# Substitutions in a nanobody designed against a YchJ-like protein

## The starting design

The starting design was a 124-residue nanobody (VHH) modelled against a YchJ-like middle NTF2-like domain-containing protein from Desulfovibrio, whose sequence here may cover only one domain.

Target sequence: MTMPDTERIESTPELENTAACPCGSGKSYEECCAPYHEEKCWPQDTLTMLRTRYCAYAVGAWDYLEKTAWQSEDEEPVTAEMLKERSEGIDWLGLSILQSGRDEEEGCDYVDYMAAYVVDGVAREIGEHAYFKTVEDKLYYTGGVPLVREPVRREAPKVGRNDPCPCGSGKKYKKCCGKNA

Starting nanobody: QVQLQESGGGLVQAGESLRLSCAASGGTSSIKYMGWFRQAPGKEREFVASINVESGSTYAMDFVKGRFTISRDNSKNTLYLQMNSLKPEDTAVYYCAAIRRGRSRGDGGQLVYWGQGTQVTVSS

The predicted pose of the binder on its target:
Amino acid sequence: MTMPDTERIESTPELENTAACPCGSGKSYEECCAPYHEEKCWPQDTLTMLRTRYCAYAVGAWDYLEKTAWQSEDEEPVTAEMLKERSEGIDWLGLSILQSGRDEEEGCDYVDYMAAYVVDGVAREIGEHAYFKTVEDKLYYTGGVPLVREPVRREAPKVGRNDPCPCGSGKKYKKCCGKNA
Amino acid sequence: QVQLQESGGGLVQAGESLRLSCAASGGTSSIKYMGWFRQAPGKEREFVASINVESGSTYAMDFVKGRFTISRDNSKNTLYLQMNSLKPEDTAVYYCAAIRRGRSRGDGGQLVYWGQGTQVTVSS
């Protein structure tokens, strides 16, 4: 009689990760962000929303990015197809969450984060003061403004004005993070 | 599957140095980037530095730039993190990571492989 469970676990310790989630949680993708990307659950807090959206860029879960963003009537809608096209050639390296909180005067939550990415073989970093709001008990990403840290001591590689903005807004760099540059 | 094993962590005093190592084995031909992340108690895991496996180009986040240097020994599939001028706020579990090459058109994108982590504690 063959015991498949014994054969399967003989070489695989419980803590070993072979397909870890890109969000950096330390869990597998299947246990971490996949349920959100497969619409089995919805983020209940801003850190989860941010991590699952970052992961969506990394794994290509474009529909999830569209559904979790609040679309302003004042701006062009951002679709999953546009996000996919604008993300061509971008490799994500990692995410660093700096802080989060509540802006009581604006009635919204925020997260400050930095993310590193590569485009055209050049590593770059982007920071965002990201805003979120709850509508009918669902949390949404509503955009953000550039988060400026210490200046680069040498000339940094530049994102082209018409390049997709790496912050995840779906806008071109000039119309998003490049507005304040 | 890619397996990563970190070593070199420990207890040091502020201002001292440590060198972390990460041995990579398994199906490493698909790896595009290798890097280091860290997680301090009560904080989210954060990206520290990376190296492009093919080109050798490196990147380090501003909070460690000038103090930490990432490097790789191609002949041994070993990743290093040289950490100089350590501060108490560098105290964390440090994780080696490998980012798989290949952007798929709608089927899986980048995947990350993690090591088990090595503790670095910097006392004042």

All structures and outcomes were computed, and none was confirmed by experiment. Residues are numbered sequentially along each chain, not by an antibody scheme.

The nanobody lay against the target's strands, using its framework as well as its binding loops (CDRs). Framework Phe47 packed on target Leu93, Gly94 and Ala116 and formed a backbone hydrogen bond with Leu95. Nearby, binder Glu44 made a salt bridge with target Arg51, and binder Glu46 hydrogen-bonded to target Ser96. Lys32 and Tyr33 of CDR1 met target Asp91, while Tyr59 of CDR2 reached target Glu125. From CDR3, Ile99 contacted target Leu93, Gln110 bonded to the backbone of target Ala58 and Trp92, and Val112 rested on a target loop at Pro22.

Each trial was built on and compared with the reference, meaning the best design up to that point.

## Trial 1: p.Leu111Tyr

The CDR3 substitution p.Leu111Tyr made predicted binding much weaker. Binder Leu111 had no consistent contact with the target, and the tyrosine variant could not be placed reliably, so the contacts offered no explanation. The starting design remained the reference.

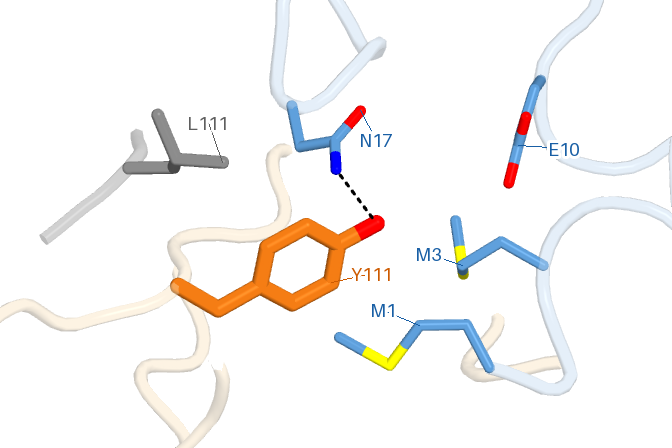
The p.Leu111Tyr site with target Met1, Met3, Glu10 and Asn17, showing the old side chain in gray, the new one in orange and target residues in blue. The close-ups each come from a single predicted structure, whose polar contacts are dashed; the text counts only contacts that most of the models share.

## Trial 2: p.Ile99Val

With p.Ile99Val in CDR3, predicted affinity was lower. Binder Ile99 had packed against Leu93 on a target strand, whereas the variant's placement was uncertain. Valine is one carbon smaller and may have filled this hydrophobic contact less well. Isoleucine was kept.

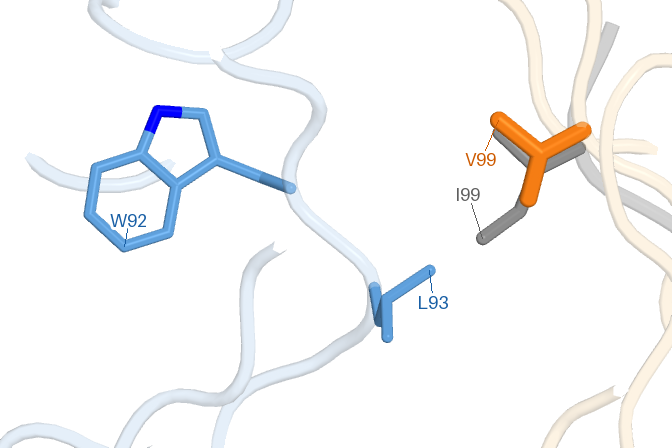
The p.Ile99Val site with target Trp92 and Leu93.

## Trial 3: p.Arg100Tyr + p.Leu111Tyr + p.Tyr113Trp

The CDR3 combination p.Arg100Tyr + p.Leu111Tyr + p.Tyr113Trp gave a better predicted binder and became the reference. Binder Tyr111 now packed on target Glu16 and Ala19, and Trp113 lay against Ala19, which the old tyrosine had only grazed. Neither residue at position 100 held a steady target contact, and binder Arg45 lost its hold on target Gly24.

The added aromatic surface may have suited this target loop, but no single substitution could be credited. Since p.Leu111Tyr alone had scored poorly, its effect appeared to depend on its neighbours.

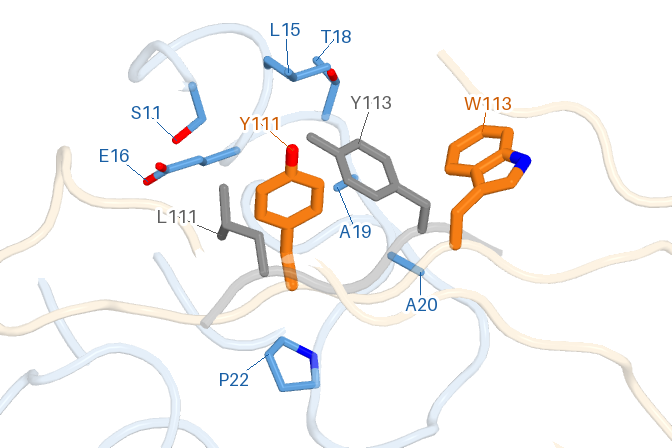
The p.Leu111Tyr and p.Tyr113Trp sites with target residues including Leu15, Glu16, Ala19 and Pro22.

## Trial 4: p.Ile99Phe + p.Arg101Ser + p.Tyr111Ile

Predicted binding was much weaker with p.Ile99Phe + p.Arg101Ser + p.Tyr111Ile, all in CDR3. In the reference, Ile99 contacted target Leu93, Arg101 formed a salt bridge with target Asp91, and Tyr111 lay on target Glu16 and Ala19. The variant had no dependable binding mode and was discarded. Added bulk at 99, lost charge at 101 and a missing ring at 111 could not be separated as causes.

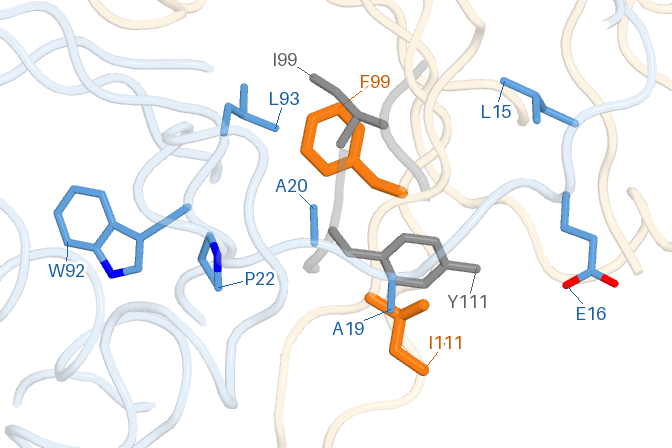
The p.Tyr111Ile and p.Ile99Phe sites with target residues including Glu16, Ala19, Trp92 and Leu93.

## Trial 5: p.Arg101Asp

The charge reversal p.Arg101Asp left predicted affinity about the same. The salt bridge from binder position 101 to target Asp91 gave way to two negative charges in close proximity. However, binder Arg103 took up a salt bridge with Asp91, and binder Gln1 hydrogen-bonded to target Thr18, which may have compensated. The reference kept Arg101.

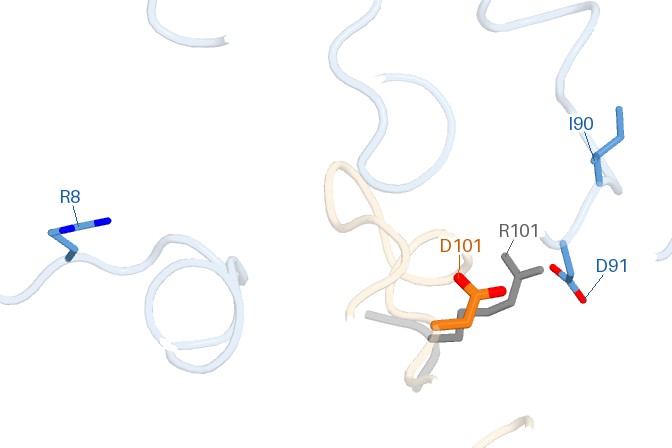
The p.Arg101Asp site with target Arg8, Ile90 and Asp91.

## Trial 6: p.Ser50Val + p.Ser104Leu + p.Gly108Glu

Together, p.Ser50Val + p.Ser104Leu + p.Gly108Glu gave a comparable predicted binder and were not adopted. The binder shifted on the target. In CDR2, Val50 packed on target Leu93, which serine had scarcely reached. In CDR3, Leu104 exchanged serine's contact with target Pro13 and hydrogen bonds to Glu16 for packing on Leu15 and Tyr29. Glu108 hydrogen-bonded to target Thr12, whereas glycine had only brushed Ala58.

Binder Arg103 also engaged target Pro13 to Leu15, while Tyr111 left target Glu16. Gains and losses may have cancelled.

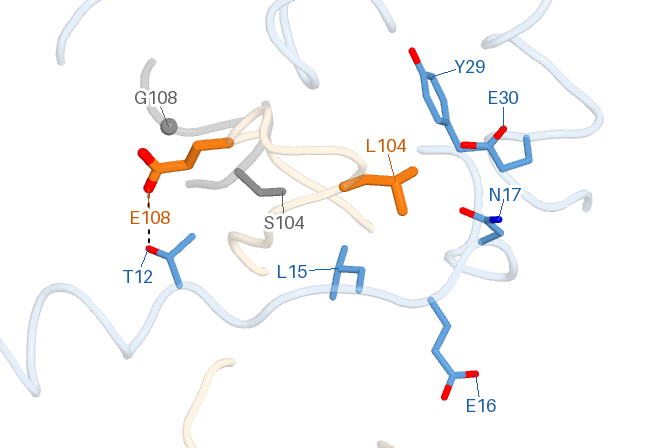
The p.Ser104Leu and p.Gly108Glu sites, with the old binder laid onto the new pose, beside target residues including Thr12, Leu15, Glu16 and Tyr29.

## Trial 7: p.Gly102Ala

The p.Gly102Ala variant was expected to be a much stronger binder and became the reference. Gly102 in CDR3 had only skimmed target Ser11 and Glu16, and alanine made no consistent contact. Elsewhere, binder Arg45 regained its packing on target Gly24, and Tyr111 lost contact with target Glu16. These changes hardly explained so large an effect. Alanine allows fewer backbone conformations than glycine, so it may have steadied the loop.

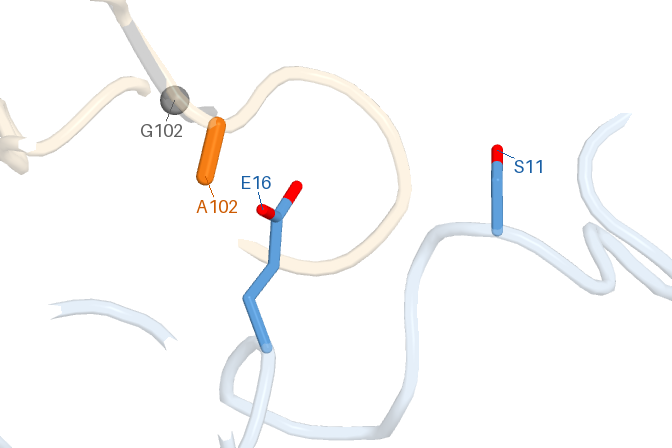
The p.Gly102Ala site with target Ser11 and Glu16.

## Trial 8: p.Tyr33Leu

In CDR1, p.Tyr33Leu produced a far poorer predicted binder. Tyr33 had hydrogen-bonded to target Asp91 and packed across Asp91, Leu93 and Val118, and without it no reliable complex emerged. This partly acidic, partly hydrophobic patch probably suited a flat ring carrying a hydroxyl, and leucine offered neither. Tyrosine was retained.

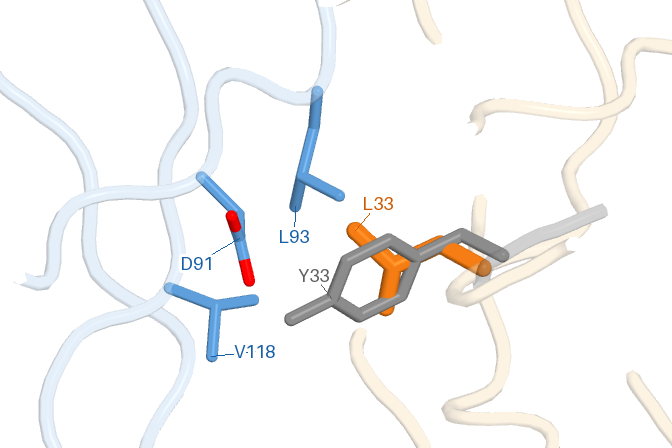
The p.Tyr33Leu site with target Asp91, Leu93 and Val118.

## Trial 9: p.Gly108Arg

Predicted affinity was much higher with p.Gly108Arg, which was carried forward. Glycine at this CDR3 position had no steady contact, whereas arginine packed on target Thr12. Binder Ala102 also came to rest on target Leu15, and Arg103 gained packing on Thr12 and a backbone hydrogen bond with Pro13. Binder Arg101 lost its bond to the backbone of target Ile90, and Trp114 moved off target Ala20.

The substitution seemed to seat CDR3 against this target loop. Reaching Thr12 was probably not the whole reason, since Glu108 had done so in trial 6, amid other changes, without a net gain. A positive charge may have better suited the glutamate-rich stretch.

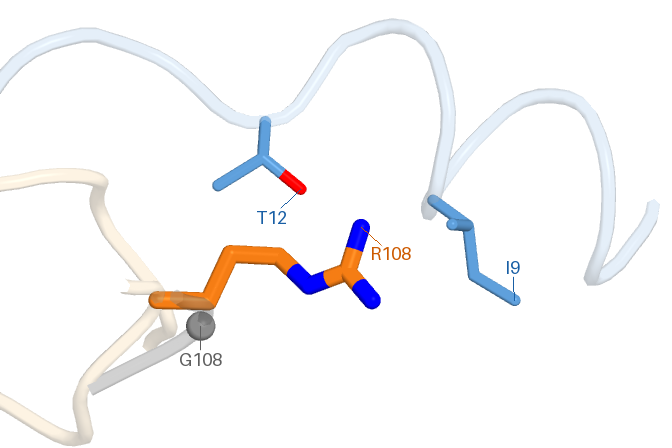
The p.Gly108Arg site with target Ile9 and Thr12.

## Trial 10: p.Arg105Val

With p.Arg105Val, predicted binding was far weaker. Arg105 in CDR3 had formed a salt bridge with Glu38 on a target helix. Short, uncharged valine could not replace that pairing, which may explain why the variant's position was poorly defined. The reference was unchanged.

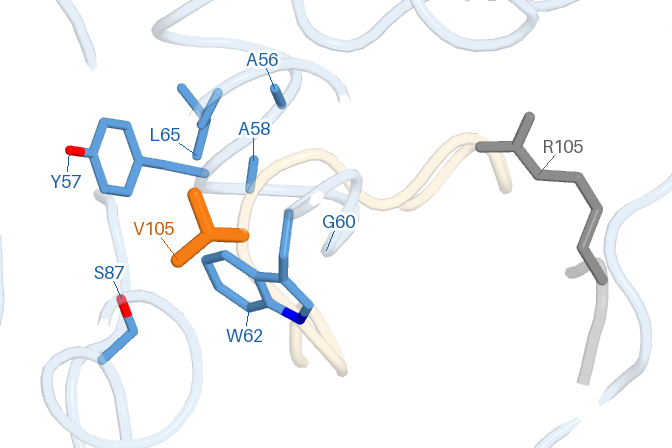
The p.Arg105Val variant laid onto the earlier design's pose, with target residues including Tyr57, Ala58, Gly60 and Trp62.

## Trial 11: p.Arg105Lys

For p.Arg105Lys, predicted affinity was essentially unchanged. Lysine preserved the salt bridge with target Glu38. Set beside the valine result, this suggested that a long, positive side chain mattered more than arginine's particular shape. Arg105 stayed in the reference.

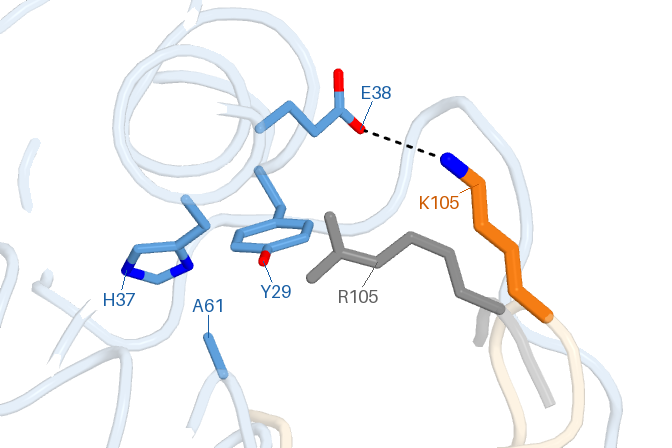
The p.Arg105Lys site with target Tyr29, His37, Glu38 and Ala61.

## Trial 12: p.Tyr111Asn

The p.Tyr111Asn variant was expected to be a much weaker binder and was rejected. By this stage, binder Tyr111 sat among target Leu15, Pro22, Tyr29 and Val59. Small, polar asparagine was unlikely to fill that largely hydrophobic site, and the variant could not be placed with confidence. Tyrosine's value here seemed to rely on the remodelled CDR3, given its poor showing in trial 1.

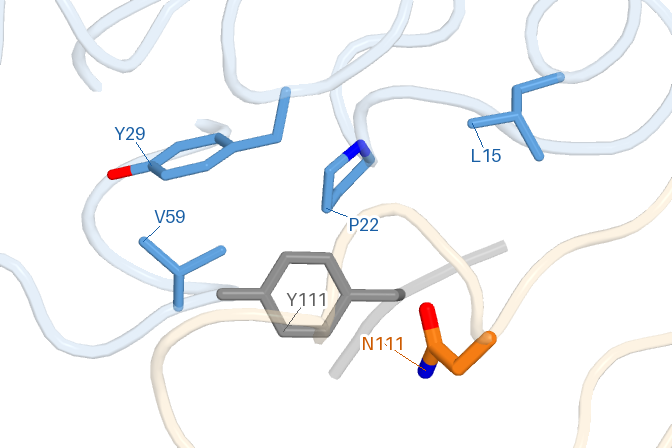
The p.Tyr111Asn site with target Leu15, Pro22, Tyr29 and Val59.

## Trial 13: p.Tyr100Ser

Predicted affinity was much lower with p.Tyr100Ser, so tyrosine was kept. Binder Tyr100 had only lightly contacted target Leu15 and Ala19, and serine made no steady contact, yet the whole binder shifted. It lost the hydrogen bonds from Arg45 to target Gly24 and from Glu46 to target Ser96, along with Ala102's packing on target Leu15. New contacts formed from Phe47 to target Ser96 and from Val112 and Trp114 to target Ala20. The ring may therefore have acted indirectly, by supporting the shape of CDR3.

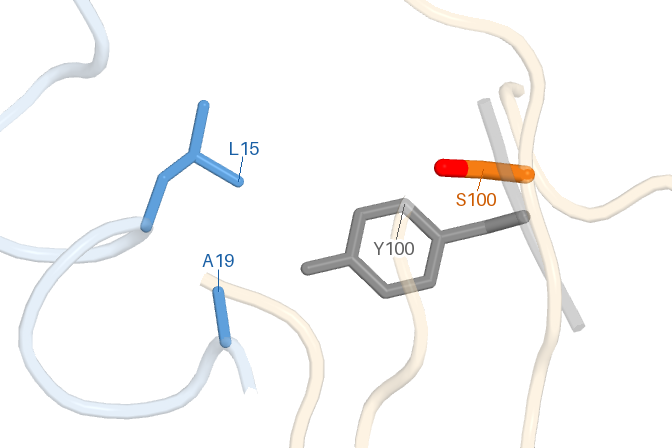
The p.Tyr100Ser site with target Leu15 and Ala19.

## Trial 14: p.Ser104Pro

Introducing p.Ser104Pro gave a much poorer predicted binder, which was not retained. Serine had packed on target Leu15, whereas proline contacted Glu16. Binder Tyr111 gained contact with target Ala19, but Ala102 left target Leu15, and Arg103 lost its packing on target Thr12 and its backbone bond with Pro13. Leucine had been tolerated at 104 within an earlier combination, so proline's constrained backbone was a likelier cause than the missing hydroxyl.

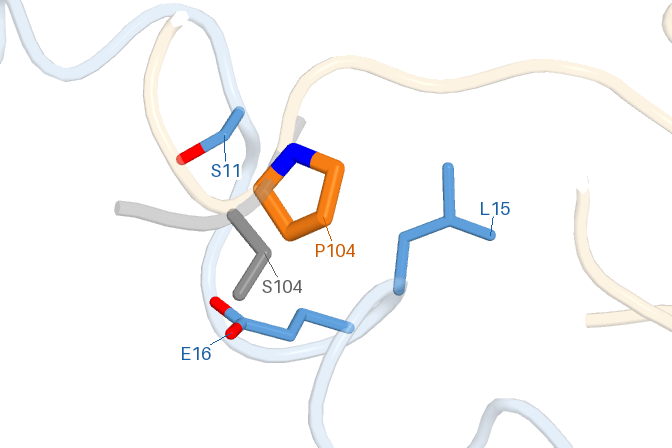
The p.Ser104Pro site with target Ser11, Leu15 and Glu16.

## Trial 15: p.Tyr59Phe + p.Arg105Lys + p.Tyr111Arg

The combination p.Tyr59Phe + p.Arg105Lys + p.Tyr111Arg made predicted binding much weaker and was dropped. Binder Phe59 still packed on the target's strands, now including Arg124, but lacked the hydrogen bond to Glu125. Lys105 no longer paired with target Glu38, and Arg111 lay on target Glu16 and Val59, away from Leu15, Pro22 and Tyr29.

The binder shifted, losing contacts with target Thr12, Leu15 and Gly24 while gaining others at Ala20, Ile90 and Asp91. Because p.Arg105Lys alone had been neutral, the missing hydroxyl at 59 or a charge in the hydrophobic site at 111 was more suspect, though neither was isolated.

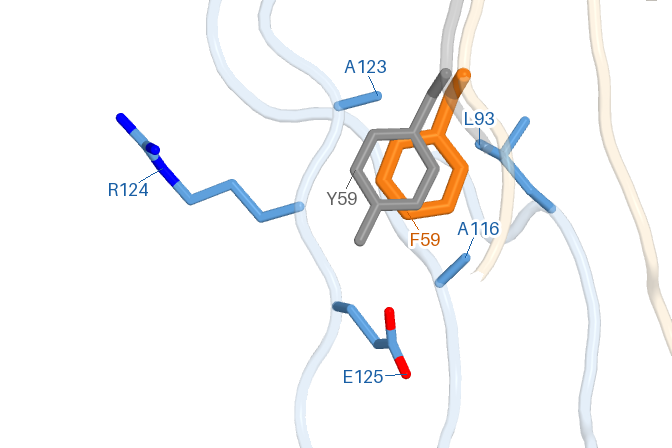
The p.Tyr59Phe site with target Leu93, Ala116, Ala123, Arg124 and Glu125.

## Trial 16: p.Tyr59Asp

With p.Tyr59Asp in CDR2, predicted affinity was far lower. Tyr59 had covered target Ala116, Ala123 and Glu125 and hydrogen-bonded to the glutamate, whereas the variant gave no trustworthy arrangement. Aspartate removed the ring and probably set a negative charge near Glu125, already close to binder Asp62. Tyrosine remained.

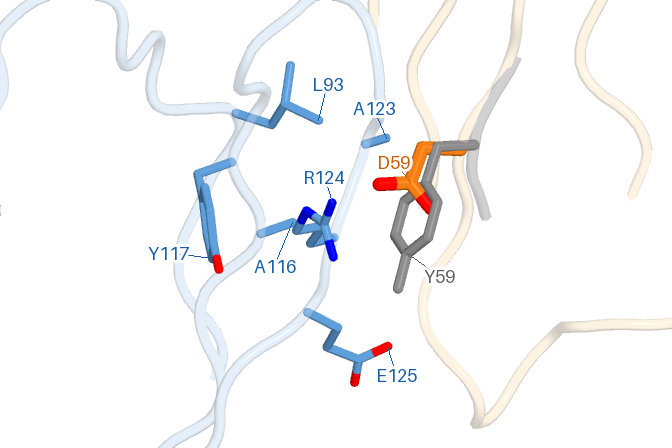
The p.Tyr59Asp variant laid onto the earlier design's pose, with target residues including Ala116, Ala123 and Glu125.

## Trial 17: p.Ser29Asn

The CDR1 substitution p.Ser29Asn left predicted binding much as it was and was not adopted. Serine had only grazed target Ser11, and asparagine made no lasting contact, although binder Arg108 gained a hydrogen bond to target Thr12. This peripheral position appeared to tolerate either small polar residue.

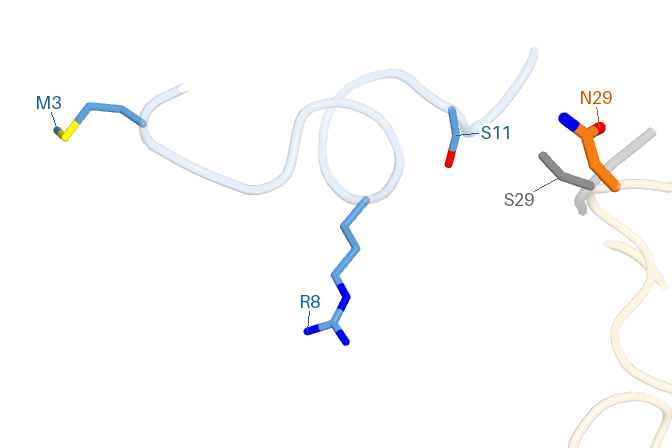
The p.Ser29Asn site with target Met3, Arg8 and Ser11.

## The final design

The best design came from trial 9 and carried p.Arg100Tyr + p.Gly102Ala + p.Gly108Arg + p.Leu111Tyr + p.Tyr113Trp, all in CDR3. It was expected to be a much stronger binder than the starting design, and its interface was modelled with confidence.

Final nanobody: QVQLQESGGGLVQAGESLRLSCAASGGTSSIKYMGWFRQAPGKEREFVASINVESGSTYAMDFVKGRFTISRDNSKNTLYLQMNSLKPEDTAVYYCAAIYRARSRGDRGQYVWWGQGTQVTVSS

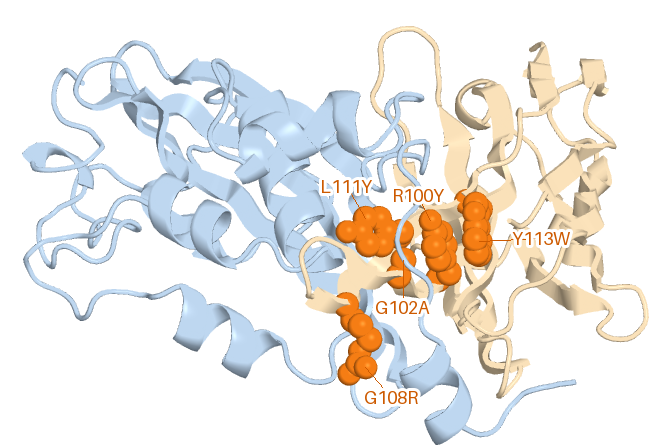
The whole final complex, with the target in pale blue, the binder in pale orange and side chains that differ from the start as orange spheres.

## What the predictions favored

On the target's strands, the predictions favored binder tyrosines at 33 and 59, each combining ring packing with a hydrogen bond to an acidic residue (Asp91 and Glu125, respectively), and isoleucine at 99 against target Leu93. Framework Phe37, Glu44, Arg45, Glu46 and Phe47 also lay in the interface but were never varied.

Within CDR3, they favored alanine over glycine at 102 and arginine at 108, with Arg103 running along target Thr12 to Leu15. Position 105 called for arginine or lysine opposite target Glu38. Tyrosine suited the hydrophobic site at 111 once Tyr100 and Trp113 accompanied it, and Tyr100 mattered despite little direct contact. Positions 29 and 101 were more forgiving.

The changes to avoid, by these predictions, were smaller side chains in place of those tyrosines or Ile99, a negative charge at 59, a short uncharged residue at 105, and proline at 104.